Editing a minibinder against phosphoribosyl-ATP pyrophosphohydrolase

A phenylalanine at the very end of the target chain supplied the only aromatic ring in a binding site otherwise rich in lysines and small greasy side chains. The target was phosphoribosyl-ATP pyrophosphohydrolase from the Parcubacteria group, possibly just one domain of it, and the binder was a 94-residue minibinder. All structures and effects on binding described here came from prediction, and none from laboratory measurement.

Target sequence: MTKRIDLVKEFHKKFKVPVLKKPSLIPKNRSDLRYELMKEEVEEYLLGAKNGDLKNIAKELVDILYGVYGTILEHGLQDDIDEIFKEVHLSHMSKDYSKYKMLKGKNYFKPNMKKILTGVSKKF

Starting binder: GKLNYKNLSKKDKEAYMDLYYALVEAANNAYDAEDEEAFNVFMQGAQVISDGVDGKITLEELLAYMDIVLEYIADYYDEEEFKELLAGYLEIFN

The two are predicted to dock like this:
């Protein structure tokens, strides 16, 4: 079964949108562009929600995912992102309940990013 | 106005992106060859051309770094094509 991110990678290859193989920082003007792309789709979701248009909502949610996957590819994170997601999920699940907000209690642990991103460039 | 990526013409943005893409392709080829030094040179080159279009470095500093990139590029990218892309990028500063 073809993963969603592989479909986005196909699009990036077709249109010469950068894809890094190694997890890396990227220049500010690239991260700014990725931000603007994702922001646009988030704003379109809000319009769909205000209009009560479920088909448009579904399309805009997919476009948000498409923008996120493209950003993952531009950073070279595609081979690590599923493991990163699991690690972040476990961190979120380690929070303590409280009547006011979720708290980072004594059993809370931060996601272990070092074990996942060992050897990545940090020169940006 | 001052040089800033957001203020560039469509043509100048395309020239930047063509060179940036070439550096990413060269970096990926260096990564495949396990050439960490070349990979880092190309990614720093990508940062340098970004700083160039944002007016954060002098043209002299940019050209000095591109000379370093050119020492590594032929193993990982078509050198003649890279030089043409670099020339196109440099016209942004005219």
């Amino acid at each position: 079964m073809t993963k969603r991110i592989d479909l986005v990678k196909e699009f990036h290859k077709k249109f010469k949108v950068p894809v890094l193989k190694k997890p890396s920082l990227i220049p500010k003007n690239r991260s700014d562009l990725r931000y603007e792309l994702m922001k646009e789709e988030v704003e379109e979701y809000l319009l769909g929600a205000k209009n009560g248009d479920l088909k448009n909502i579904a399309k805009e949610l997919v476009d948000i995912l498409y923008g996120v996957y493209g950003t993952i590819l531009e950073h070279g994170l595609q081979d690590d992102i599923d493991e990163i997601f699991k690690e972040v999920h476990l961190s979120h699940m380690s929070k303590d309940y409280s009547k006011y907000k979720m708290l980072k209690g004594k059993n809370y642990f931060k996601p272990n990013m070092k074990k996942i991103l060992t050897g990545v460039s940090k020169k940006f | 106005g001052k040089l800033n990526y957001k203020n560039l013409s469509k043509k100048d943005k395309e020239a930047y992106m063509d060179l940036y893409y070439a550096l990413v392709e060269a970096a990926n080829n260096a990564y495949d060859a396990e050439d960490e030094e070349a990979f880092n040179v190309f990614m720093q080159g990508a940062q340098v051309i970004s700083d160039g279009v944002d007016g954060k470095i002098t043209l002299e500093e940019l050209l000095a770094y591109m000379d370093i990139v050119l020492e590594y590029i032929a193993d990982y990218y078509d050198e003649e094509e890279f030089k043409e892309l670099l020339a196109g990028y440099l016209e942004i500063f005219n």

In the starting model, the binder's first helix lay along a target loop running from Lys16 to Pro27. Its second helix reached the same loop and the terminal Phe124, and both helices met Asn29 in the target helix that follows the loop. Each mutant carried one edit, made on the best design so far and compared with it.

The first mutant had arginine in place of Lys56, a binder loop residue that only grazed the target's Lys28. The arginine variant was predicted to bind about as well, and the edit was not kept. Arginine did rest against Lys28, but trading one positive side chain for another beside a positive neighbour probably offered little.

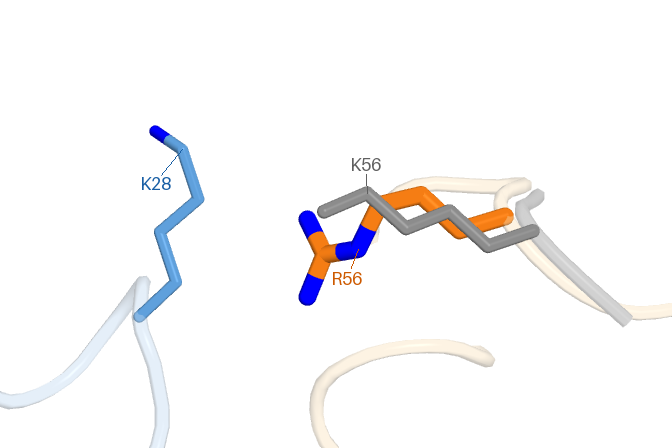
Arginine in place of Lys56 near the target's Lys28, with the old side chain gray, the new one orange and target residues blue, as in every close-up. Throughout, dashed lines are the polar contacts of just the one model drawn; the discussion ignores those that don't recur across predictions.

Next came leucine in place of Tyr16, which lay in the binder's first helix, leaning on the target's Asn29 and hydrogen bonding to it. The result was a large predicted loss of affinity, and the edit was dropped. The mutant could not be placed on the target with confidence. Leucine lacks both the ring and the hydroxyl, so it may have left the polar Asn29 without a suitable partner.

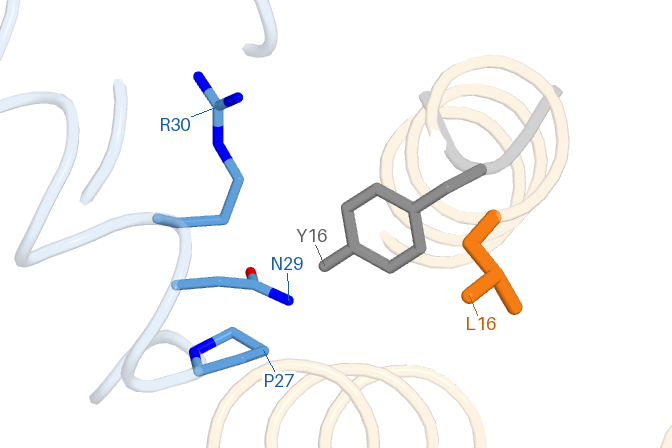
Leucine in place of Tyr16, laid onto the earlier design's pose, with the target's Pro27, Asn29 and Arg30.

Methionine was then tried in place of Ala46, a residue of the binder's second helix that hardly reached the target's Pro27. With methionine in the binder, predicted affinity rose, and this mutant became the best design so far. The longer side chain packed against the target's Leu20, and the binder's Asp54 gained a hydrogen bond to Asn29. A flexible, greasy chain plausibly filled space that alanine had left empty.

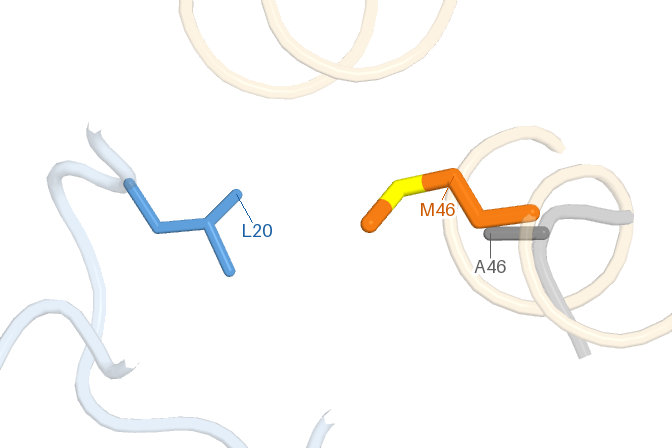
Methionine in place of Ala46, with the target's Leu20.

The following mutant put glutamate in place of Tyr31, in the binder's first helix, where the tyrosine now touched the target's Lys21, Lys22, Lys123 and Phe124. The glutamate variant was predicted to bind worse and was set aside. Only the contact with Lys22 remained at this position, and the bond from Asp54 to Asn29 disappeared. A negative charge might seem ideal among lysines, but their long hydrocarbon stems also favor a flat ring, which apparently mattered more.

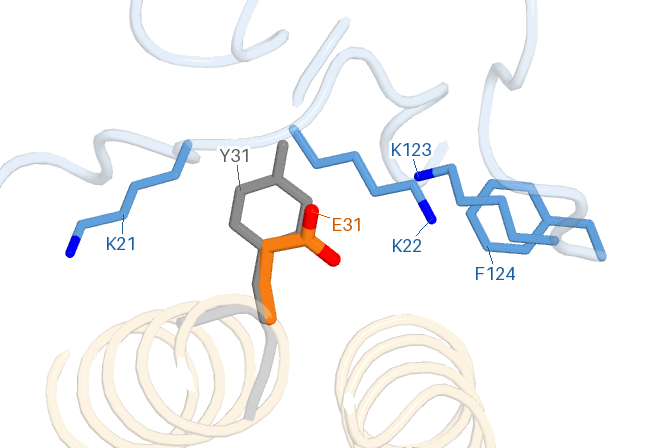
Glutamate in place of Tyr31, with the target's Lys21, Lys22, Lys123 and Phe124.

One residue along, proline went in place of the binder's Asp32, which lay against the target's Lys21 and formed a salt bridge with it. This brought a predicted loss of affinity, so aspartate stayed. Proline made no lasting contact with the target, and Asp54 again lost its bond, although the binder's Gln44 reached Phe124. Proline both removes the charge and tends to disturb a helix, and either effect could have been responsible.

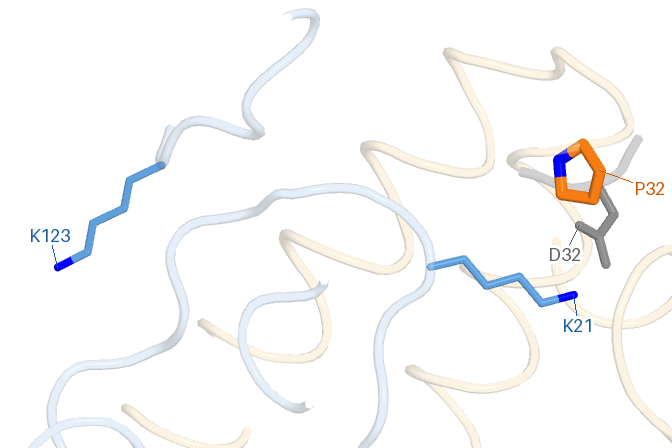
Proline in place of Asp32, with the target's Lys21 and Lys123.

Another mutant had isoleucine in place of the binder's Tyr16, the residue that packed and hydrogen bonded against the target's Asn29. When isoleucine went in, predicted affinity fell, and the edit was discarded. It held no steady contact with the target, and the Asp54 bond was lost too. Together with the leucine result, this suggested that a branched hydrocarbon could not replace tyrosine's reach and polar tip.

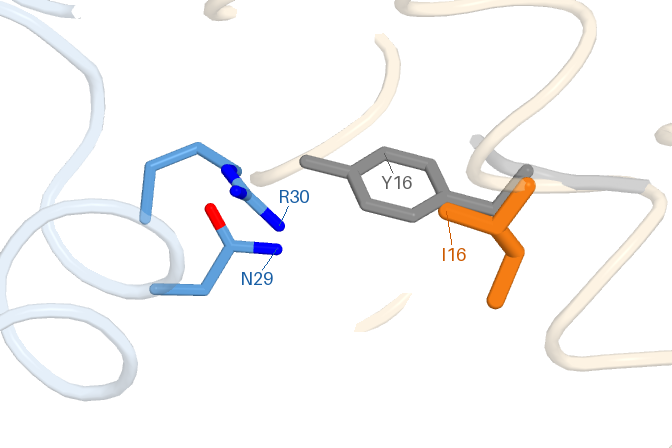
Isoleucine in place of Tyr16, with the target's Asn29 and Arg30.

Aspartate was tested in place of Tyr21, whose ring extended from the binder's first helix over the target's Lys16, Val17 and Pro18. The aspartate variant was expected to bind less well and was not retained. It merely brushed Lys16 and Pro18. A short, charged side chain was probably a poor cover for valine and proline, even with a lysine nearby.

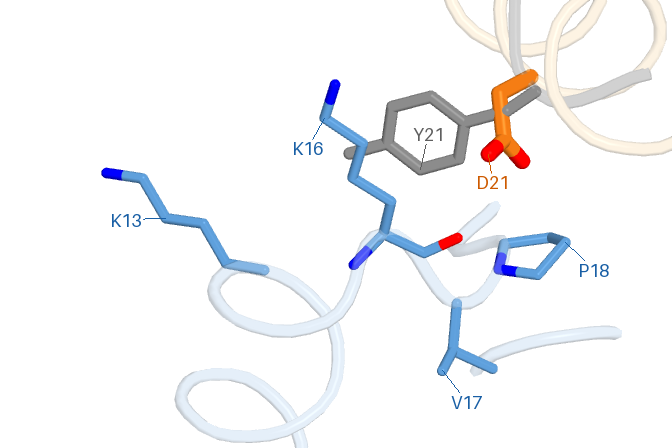
Aspartate in place of Tyr21, with the target's Lys13, Lys16, Val17 and Pro18.

In the binder's second helix, glutamate went in place of Met43, which rested on the target's Leu20. Predicted affinity came out about level, and methionine was retained. Glutamate only skimmed the target's Ser24 and Leu25, and the Asp54 bond to Asn29 vanished. The contacts did not explain this tolerance, but they cautioned against blaming earlier losses on the Asp54 bond alone.

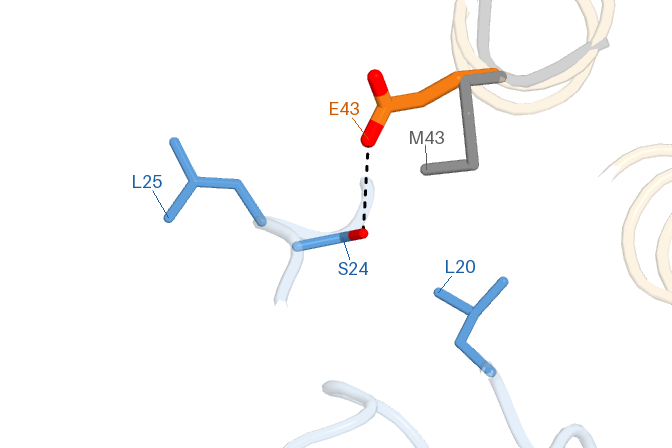
Glutamate in place of Met43, with the target's Leu20, Ser24 and Leu25.

Further along that helix came aspartate in place of Ser50, which touched the target's Pro27 and hydrogen bonded to Asn29. With aspartate there, predicted affinity rose, making this mutant, which also carried Met46, the best design so far. Aspartate packed against Pro27 and Asn29, kept a hydrogen bond to Asn29, and added bonds to the backbone of Lys28 and Asn29. The binder's Tyr16, meanwhile, gave up its bond to Asn29. Backbone NH groups at the start of a helix often lack partners, and the carboxylate likely capped them on the target.

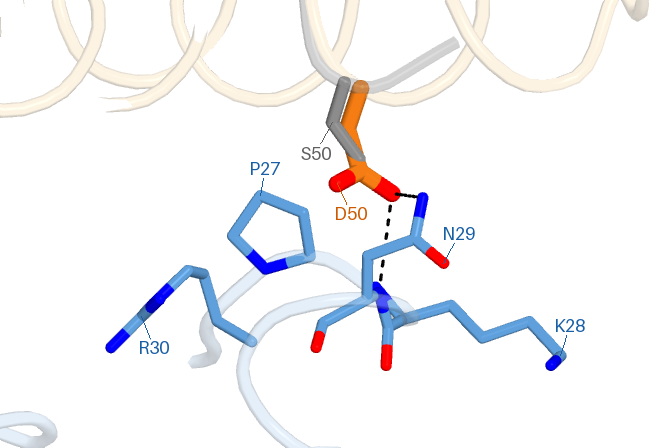
Aspartate in place of Ser50, with the target's Pro27, Lys28, Asn29 and Arg30.

The next edit put phenylalanine in place of the binder's Met46, which by now made only light contact with the target's Leu20 and Pro27. The phenylalanine variant was predicted to bind worse, so methionine stayed. The ring packed against both residues, so the contacts alone did not account for the loss. Perhaps a rigid ring fitted less comfortably than a chain that could bend.

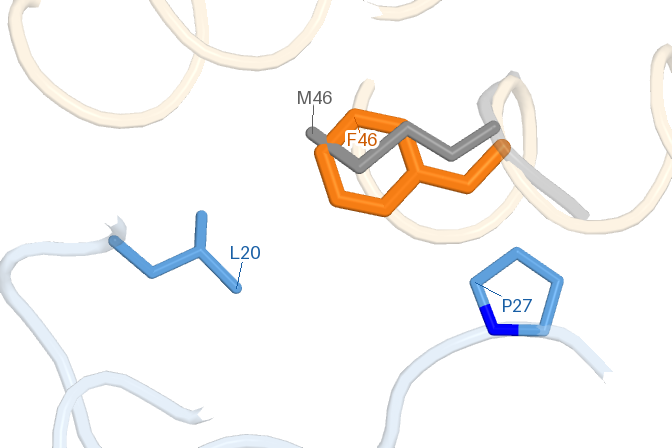
Phenylalanine in place of Met46, with the target's Leu20 and Pro27.

Glutamine was tried in place of Glu34, which sat in the loop between the binder's first two helices and touched the target's Lys123. The prediction was for similar affinity, and the edit was not adopted. Glutamine lay against Lys123 just as glutamate had, suggesting that this contact depended little on charge.

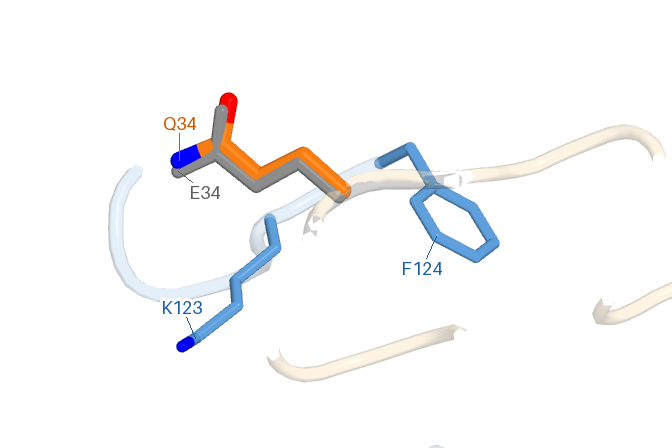
Glutamine in place of Glu34, with the target's Lys123 and Phe124.

Lysine then went in place of the binder's Tyr31, which packed against the target's Lys21, Lys22, Lys123 and Phe124 and now also hydrogen bonded to the backbone of Lys123. With lysine in the binder, predicted affinity fell sharply, and the edit was rejected. No reliable pose emerged. Losing the ring probably hurt, as with glutamate, and a positive charge among the target's lysines may have deepened the loss.

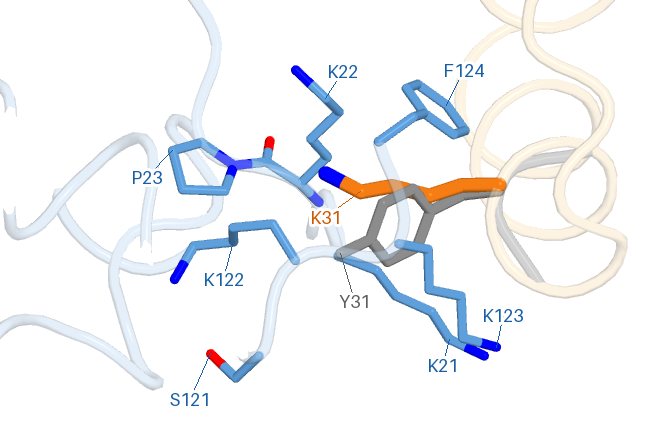
Lysine in place of Tyr31, laid onto the earlier design's pose, with the target's Lys21 to Pro23 and Ser121 to Phe124.

Another mutant carried methionine in place of Asn28, in the binder's first helix. The asparagine touched the target's Leu20 and Lys21 and hydrogen bonded to the backbone of Val19 and Lys21. The methionine variant was predicted to bind far worse and was dropped. Its position on the target was left uncertain. An asparagine amide can both donate and accept hydrogen bonds along an exposed backbone, and methionine presumably could not supply that anchoring.

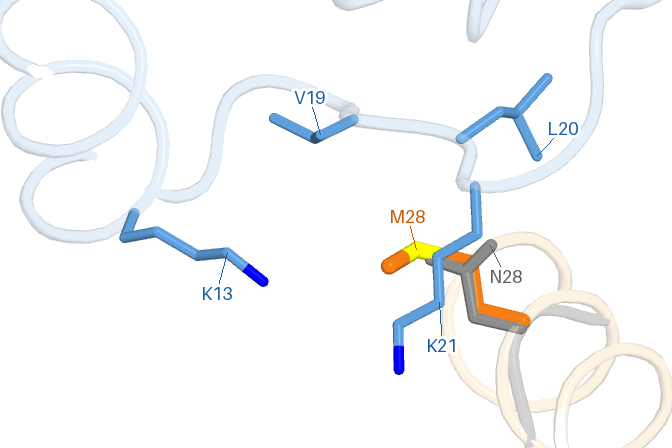
Methionine in place of Asn28, laid onto the earlier design's pose, with the target's Lys13, Val19, Leu20 and Lys21.

Glutamine followed in place of the binder's Tyr31, the ring spanning the target's Lys21 and Lys22 on one side and Lys123 and Phe124 on the other. This gave a predicted loss of affinity, and tyrosine remained. Glutamine reached only Lys22. The binder's Glu34 lost Lys123, and its Glu36 and Phe39 lost Phe124, although Gln47 picked up that ring. Since negative, positive and neutral replacements all fared worse, tyrosine itself seemed important, perhaps for holding the target's tail against the binder.

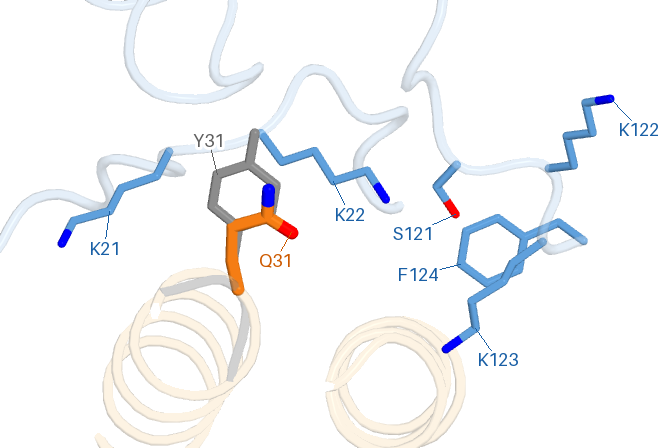
Glutamine in place of Tyr31, with the target's Lys21, Lys22 and Ser121 to Phe124.

Early in the binder's second helix, glutamine went in place of Glu36, which lay against the target's Phe124. Predicted affinity held when glutamine was put in, and the best design so far was unchanged. The contact with Phe124 persisted, probably because the two side chains have nearly the same shape.

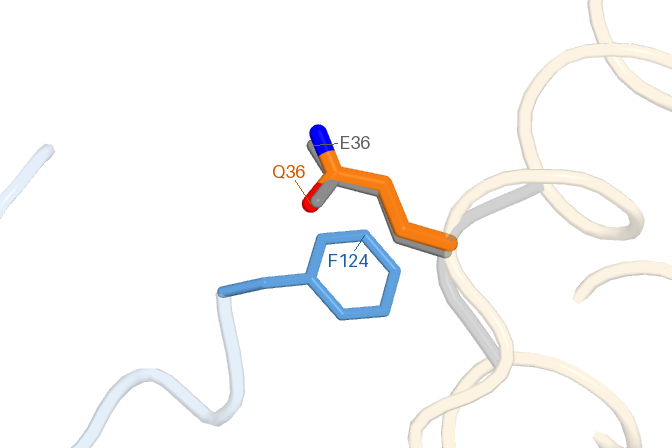
Glutamine in place of Glu36, with the target's Phe124.

Isoleucine was tested in place of Val24, which packed from the binder's first helix against the target's Leu20. The isoleucine variant was predicted to bind about as well and was not carried forward. It kept Leu20 and also reached Pro18, but valine apparently served this greasy patch adequately already.

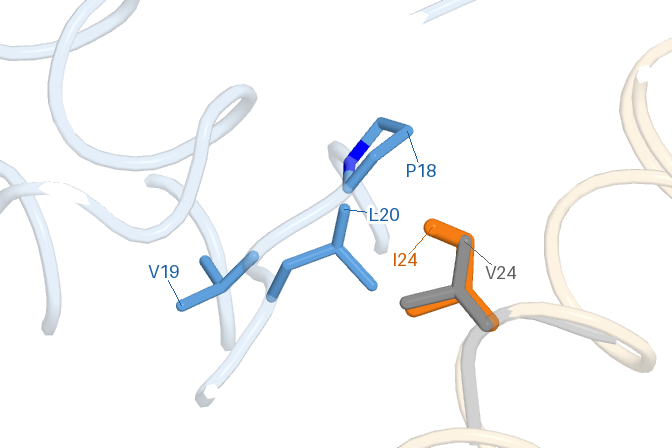
Isoleucine in place of Val24, with the target's Pro18, Val19 and Leu20.

The best design overall combined methionine in place of Ala46 with aspartate in place of Ser50. It was predicted to bind far better than the starting design, and its interface was modelled with confidence.

Final binder: GKLNYKNLSKKDKEAYMDLYYALVEAANNAYDAEDEEAFNVFMQGMQVIDDGVDGKITLEELLAYMDIVLEYIADYYDEEEFKELLAGYLEIFN

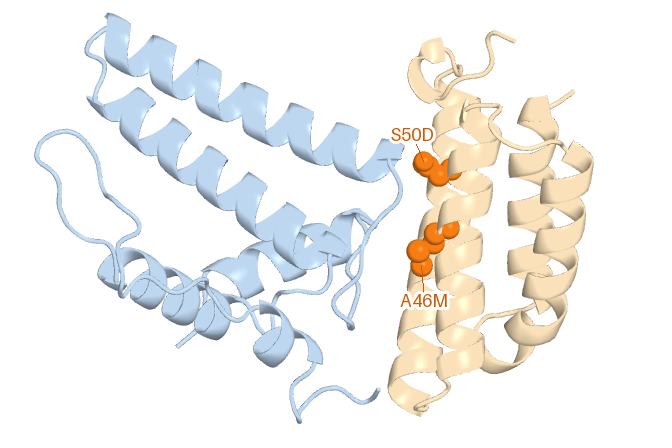
The whole final complex, with the target pale blue, the binder pale orange and the side chains that differ from the start as orange spheres.

For this target, the predictions favored short polar side chains aimed at exposed backbone: the binder's Asn28 against the target's Val19 and Lys21, and its Asp50 against Lys28 and Asn29. They favored tyrosine at binder position 21, covering Lys16 to Pro18, and at position 31, linking the target's loop to its tail. Tyrosine was also preferred at position 16, though this was tested only before Asp50 arrived. Near the target's Leu20, methionine suited binder position 46 better than alanine or phenylalanine, while valine and isoleucine served equally at 24. Aspartate at 32 paired with the target's Lys21 and Lys123, whereas binder positions 34, 36, 43 and 56 tolerated the edits tried.

The predictions argued against swapping those tyrosines for aliphatic, polar or charged side chains, putting methionine at 28 or proline at 32, and above all at position 31, adding a positive charge among the target's lysines. Extra contacts alone did not ensure a predicted gain.